User: The target is the phage XkdN-like tail assembly chaperone (TAC) from Streptosporangiaceae.

Target sequence: MNLISKDELWQVAADLPWEDVMLRRPPNGDVIGVMRLRGLTGAEVNEWQEQATEGNGKRRKQSKHAMALLVVKSTINEDGSQFFDAKDVLKVSQMPSYVLLQLTEVAMTLSGLGDDDEAKELIEGFVEGPSEGSTSD

Starting nanobody, numbered sequentially: EVQLLESGGGEVQPGGSLRLSCAASGFTFSLWRMSWYRQAPGKQREWVSHIKSSGDTEYAESVKGRFTISRDNAKNTLYLQMSSLRAEDTAVYYCARTGFLRLRGLPVWGQGTLVTVKP

Structure prediction before any mutation:
Amino acid sequence: MNLISKDELWQVAADLPWEDVMLRRPPNGDVIGVMRLRGLTGAEVNEWQEQATEGNGKRRKQSKHAMALLVVKSTINEDGSQFFDAKDVLKVSQMPSYVLLQLTEVAMTLSGLGDDDEAKELIEGFVEGPSEGSTSD
Amino acid sequence: EVQLLESGGGEVQPGGSLRLSCAASGFTFSLWRMSWYRQAPGKQREWVSHIKSSGDTEYAESVKGRFTISRDNAKNTLYLQMSSLRAEDTAVYYCARTGFLRLRGLPVWGQGTLVTVKP
């Protein structure tokens, strides 16, 4: 096994995973459309985490928009360009919760955050008091 | 577009073995936690095992030591090796891509494969 070259490394950085997500009319209705989500870069994950945190940043406070921010950053057109812009965050946050949750889980998985306890806490939020136990495996 | 297709079920005598497979398509299989569930006639669907993208596994107490979950990311395939089968293991077995958030995410189910352990 050889050490990776820079050129090989940059190919990895260009190869972000993606998935098409079928949207359905609630609760088990017809497909109404398809959205394409991609994984985020490390810089984009950092930006998401910073934007999703309110207050001092040391307290694990959920932004009301943590799910919507992630979905907005992750959603692309067929040509790879961004589907949403930043002003769409509020509208995305007002989507039905089951849709937003579906999109959020896909987005987290594509970015390697599906088993990341800190990322899950940003999405699910806290109440004041002791932290709940960690996810077991 | 996400699809899961189970195979490998059948009839077996007590103490026997079977290997179930689940062919996955339409998503990046290697990134997802994958699970097996089963449903006996007249009973609720119950969790059997899961395997994380890391390869970490967990089992229901009733199958621990007898069943082994594994995955082959190159073939987009999930496996369940069942040994020391008992009549109580008779069920339709389902492959699943299940959610991980506490609010319960987005299960995608296969069609199921029947395992019958003769009494």

All structures and binding outcomes here are computed predictions, not measurements.

What does changing the binder's leucine 101 to asparagine do?

Expert: It is predicted to be neutral, so the starting design remains the template. In CDR3, the leucine lies against the target's helical Leu101, Glu105, Lys120, Ile123 and Glu124, with a backbone hydrogen bond to Glu105. Asparagine holds none of these contacts, and the binder shifts. The contacts do not explain why this costs so little.

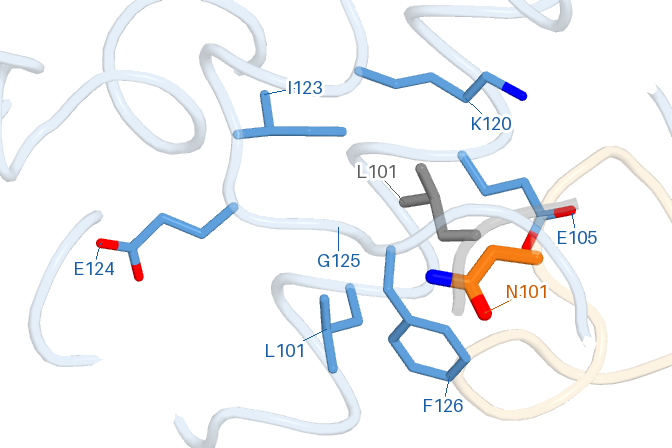
Leucine 101 to asparagine, with the old side chain gray, the new one orange, and target residues including Leu101, Glu105 and Glu124 blue. The close-ups each come from a single predicted structure, whose polar contacts are dashed; some don't hold up in repeat predictions, and the text doesn't count them.

User: What about glycine 26 to lysine, lysine 52 to tyrosine and leucine 101 to arginine together?

Expert: Predicted binding is about the same, and the template stays. Position 26 in CDR1 only grazes target Glu19 either way, position 52 in CDR2 loses target Asp115, and Arg101 merely brushes target Asp137. In the shifted pose, binder Trp32 and Gly99 gain contact with target Glu105, possibly offsetting the losses.

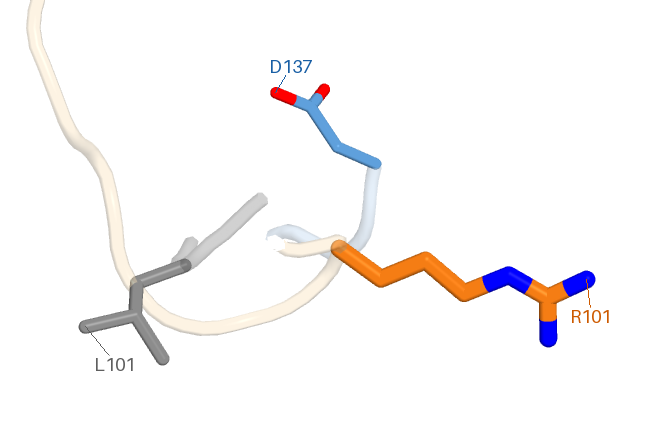
Leucine 101 to arginine near target Asp137, with the old binder overlaid on the new pose.

User: And leucine 101 to lysine alone?

Expert: This mutant is expected to be a weaker binder and is dropped. It cannot be placed reliably on the target, so why lysine fares worse than asparagine is unclear.

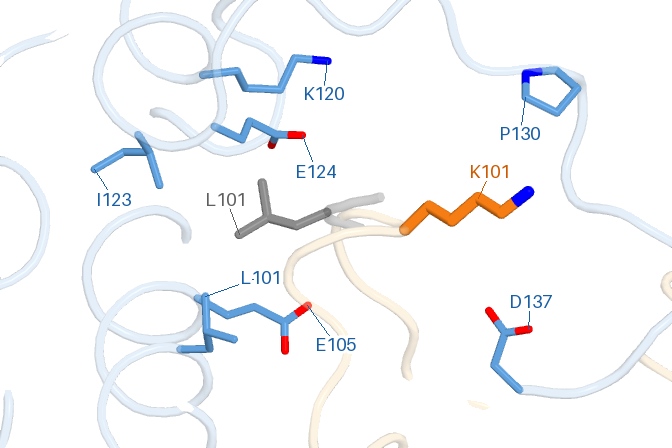
Leucine 101 to lysine, with target Leu101, Glu105 and Glu124.

User: How about aspartate 56 to lysine, phenylalanine 100 to asparagine and leucine 106 to serine?

Expert: Together they are predicted to be neutral and are not kept. In CDR3, Phe100 rests against target Glu105, Met108, Gly114 and Lys120. As the pose shifts, asparagine keeps the backbone bond to Glu105 and hydrogen-bonds to the target loop at Gly114 and Asp115, perhaps replacing lost packing with polar contacts. Ser106 gives up leucine's contact with target Gln102, while position 56 has no lasting partner either way.

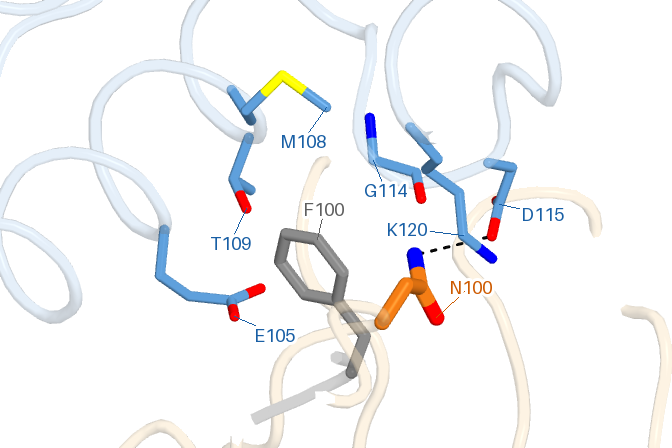
Phenylalanine 100 to asparagine, with target Glu105, Gly114 and Asp115.

User: What comes of phenylalanine 27 to methionine, threonine 57 to glutamine and phenylalanine 100 to leucine?

Expert: The combination is predicted to be deleterious, so the template stands. Beforehand, Phe27 in CDR1 just reaches target Glu19, Thr57 in CDR2 has no stable contact, and Phe100 is well packed. Position 100 is therefore the likeliest cause, but it is not isolated, and the mutant's pose is uncertain.

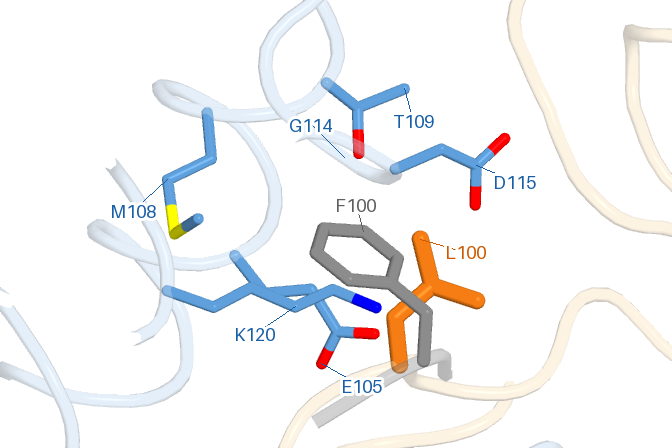
Phenylalanine 100 to leucine, with target Glu105, Met108 and Lys120.

User: Does aspartate 56 to serine matter?

Expert: No real change in binding is expected, and it is not adopted. Neither side chain engages the target steadily from this CDR2 position, although binder Leu103 gains contact with target Leu101.

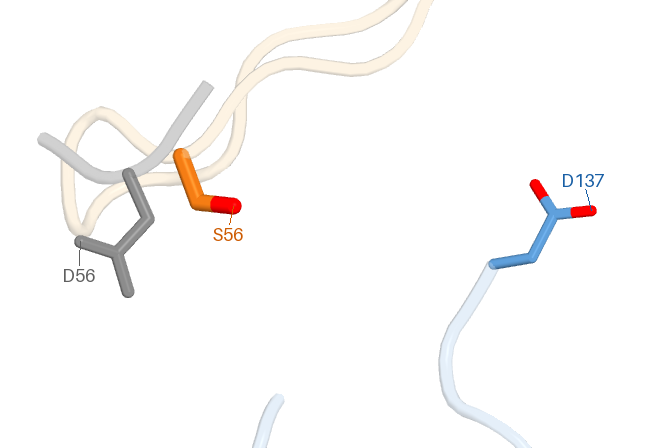
Aspartate 56 to serine, with target Asp137.

User: What about phenylalanine 100 to tyrosine?

Expert: The prediction is neutral, leaving the template unchanged. Tyrosine keeps the backbone bond to target Glu105 and contact with Gly114, but its more polar ring meets Asp115 instead of Met108 and Lys120. Binder Lys52 replaces Arg33 as the salt-bridge partner of target Asp115.

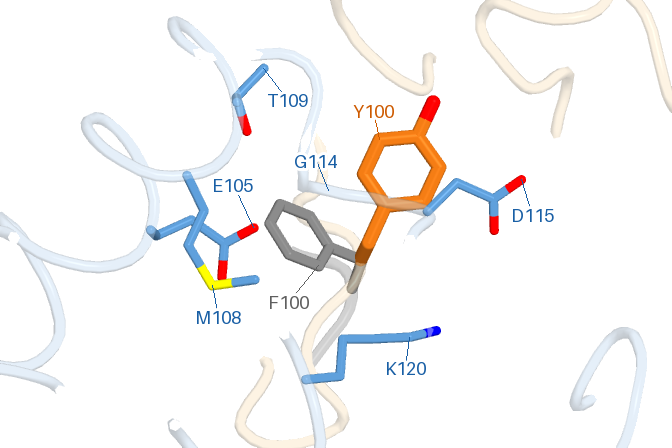
Phenylalanine 100 to tyrosine, with target Met108, Gly114 and Asp115.

User: And phenylalanine 100 to isoleucine?

Expert: A weaker binder is expected, so Phe100 stays. No dependable pose emerges. One inference is that the space by target Met108 and Gly114 accepts flat groups, whether rings or an amide, better than branched aliphatic ones.

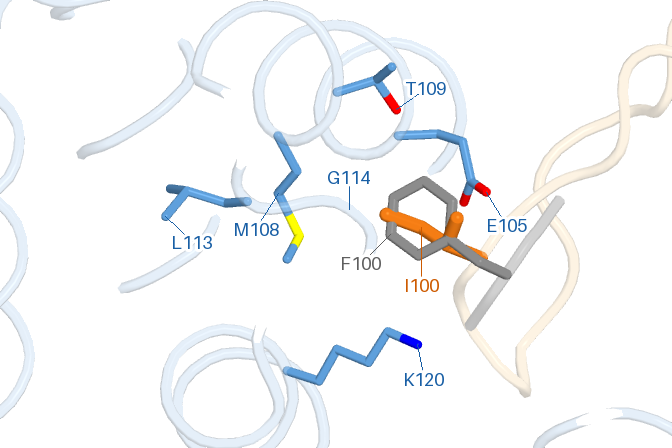
Phenylalanine 100 to isoleucine, with target Glu105, Met108 and Gly114.

User: How do arginine 33 to asparagine, leucine 101 to arginine and arginine 104 to leucine fare?

Expert: They are predicted to be beneficial, and this mutant becomes the template. In CDR1, losing Arg33 removes a salt bridge to target Asp115, but also a likely repulsion from target Lys120. Arg101 lies along target Leu101 and hydrogen-bonds to Thr104, a pairing that suits a long hydrocarbon stem with a polar tip. Binder position 104 only skims target Leu101 before and after. This mutant alone cannot apportion the credit.

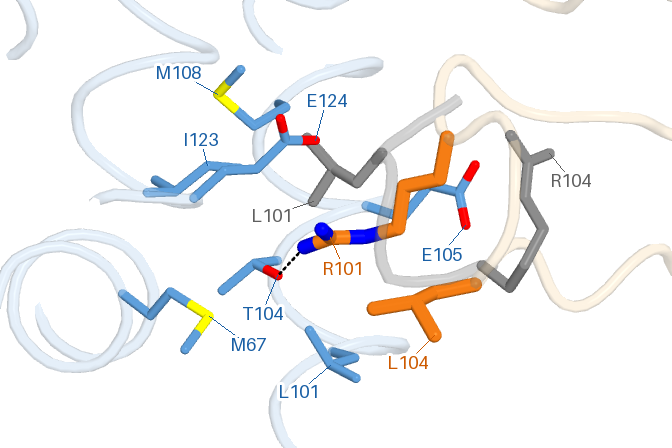
Leucine 101 to arginine and arginine 104 to leucine, with target Leu101, Thr104 and Glu105.

User: What about tryptophan 32 to valine, arginine 101 to tyrosine and glycine 105 to arginine?

Expert: This mutant is expected to be a far weaker binder and is discarded. It removes the CDR1 tryptophan's broad ring from target Glu105, Val106 and Thr109, replaces the arginine bonded to target Thr104, and adds bulk where glycine grazes Glu105. Any of these could matter, and there is no trustworthy pose to distinguish them.

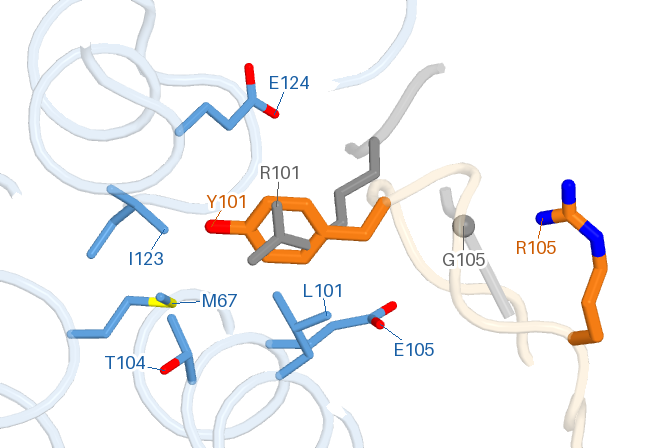
Arginine 101 to tyrosine and glycine 105 to arginine, with target Leu101, Thr104 and Glu105.

User: What happens on reverting just arginine 101 to leucine?

Expert: The reversion is predicted to be deleterious, so arginine stays. Leucine contacts target Glu105 but loses arginine's hold on target Leu101 and Thr104, while binder Phe100 loses target Ile123. Arginine thus helps in this template. Its benefit seems to depend on context, since the earlier neutral mutant carrying it sits differently.

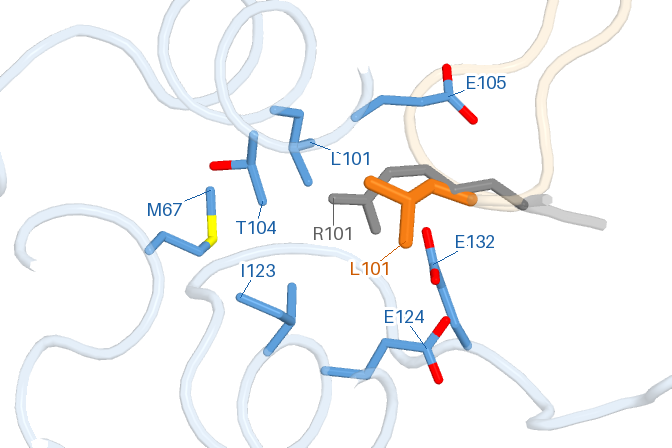
Arginine 101 to leucine, with target Leu101, Thr104 and Ile123.

User: And arginine 97 to tyrosine?

Expert: Much weaker binding is predicted, and the template is retained. Arg97 in CDR3 forms a salt bridge with Glu19 on a target strand, which uncharged tyrosine cannot reproduce. That pair is probably an anchor, though the mutant's placement is unreliable.

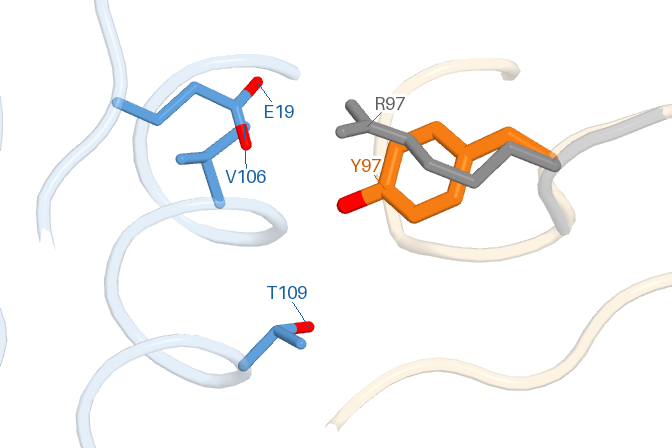
Arginine 97 to tyrosine, overlaid on the template's pose, with target Glu19, Val106 and Thr109.

User: What does proline 107 to isoleucine do?

Expert: It is expected to give a stronger binder, which becomes the template. Neither residue makes steady contact with the target, and the binder's framework Glu1 loses target Met22, so these contacts do not explain the gain. Removing proline's backbone constraint may let CDR3 settle better.

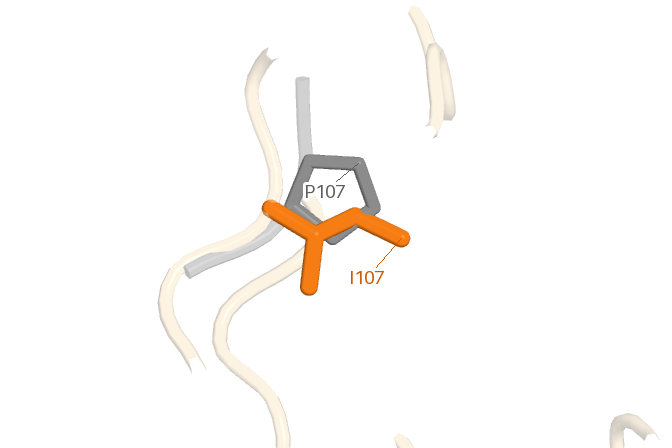
Proline 107 to isoleucine, with no target residue near enough to draw.

User: How about tryptophan 32 to tyrosine, phenylalanine 100 to tyrosine and arginine 101 to leucine?

Expert: The set is predicted to be strongly deleterious and is rejected. In this template, Arg101 also forms salt bridges with target Glu105 and Glu124, which leucine cannot make. Shrinking the ring at 32 and adding a hydroxyl at 100 may further disturb packing along the target helix, but without a credible pose, each substitution's share is unknown.

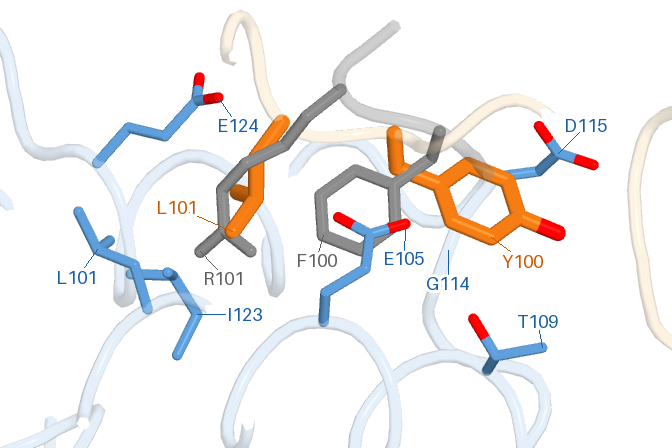
Phenylalanine 100 to tyrosine and arginine 101 to leucine, with target Glu105, Gly114 and Glu124.

User: And glycine 105 to phenylalanine?

Expert: This substitution is predicted to be beneficial and joins the template. Glycine has no steady contact from this CDR3 position, whereas the new ring nestles against Tyr98, Leu101 and Gln102 on the target helix, plausibly burying more nonpolar surface. Binder Glu1 also regains target Met22.

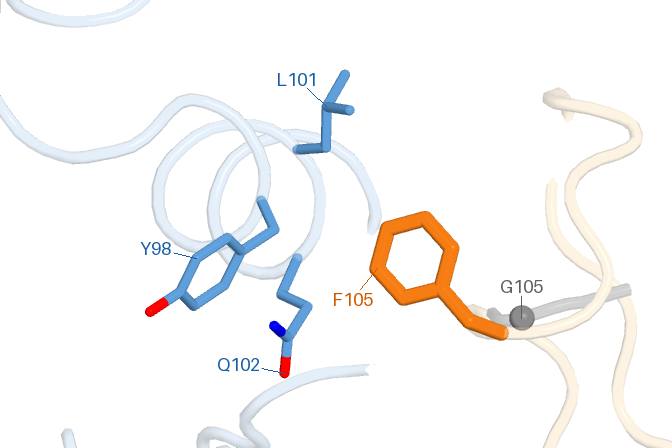
Glycine 105 to phenylalanine, with target Tyr98, Leu101 and Gln102.

User: What about glutamate 58 to glycine?

Expert: Its predicted effect is neutral, so it is left out. This CDR2 position trades a glancing contact with target Asp137 for one with Ser134, and apparently contributes little either way.

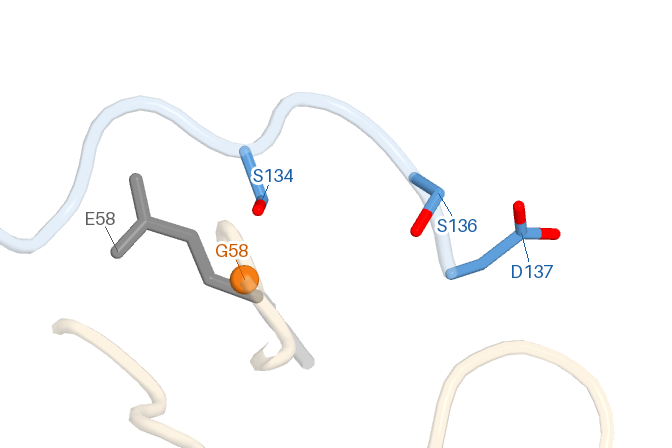
Glutamate 58 to glycine, with target Ser134, Ser136 and Asp137.

User: Which design is best overall, and what does this target want?

Expert: The best carries arginine 33 to asparagine, leucine 101 to arginine, arginine 104 to leucine, glycine 105 to phenylalanine and proline 107 to isoleucine. It is expected to be a far stronger binder than the start, with a confidently modelled interface.

Its sequence: EVQLLESGGGEVQPGGSLRLSCAASGFTFSLWNMSWYRQAPGKQREWVSHIKSSGDTEYAESVKGRFTISRDNAKNTLYLQMSSLRAEDTAVYYCARTGFRRLLFLIVWGQGTLVTVKP

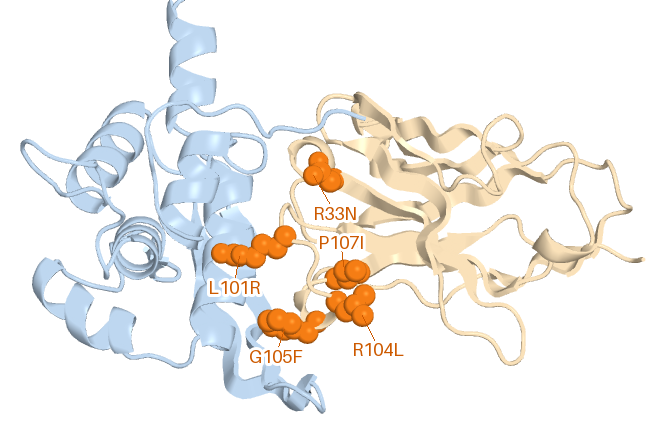
The final complex, with the target pale blue, the binder pale orange and the substituted side chains as orange spheres.

The predictions favor covering the target's helical face from Tyr98 to Leu110 with large nonpolar side chains: aromatics at binder positions 32, 100 and 105, flanked by Leu31 and Leu106. They also favor two arginines, Arg97 for target Glu19 and Arg101 for target Thr104, Glu105 and Glu124. The binder's backbone at 99 to 101 hydrogen-bonds to target Glu105, and isoleucine is preferred over proline at 107, perhaps for loop shape.

They disfavor losing either arginine from this design, placing branched aliphatic residues at 100, and the combinations that replace Trp32. Binder positions 56 and 58 appear to matter little.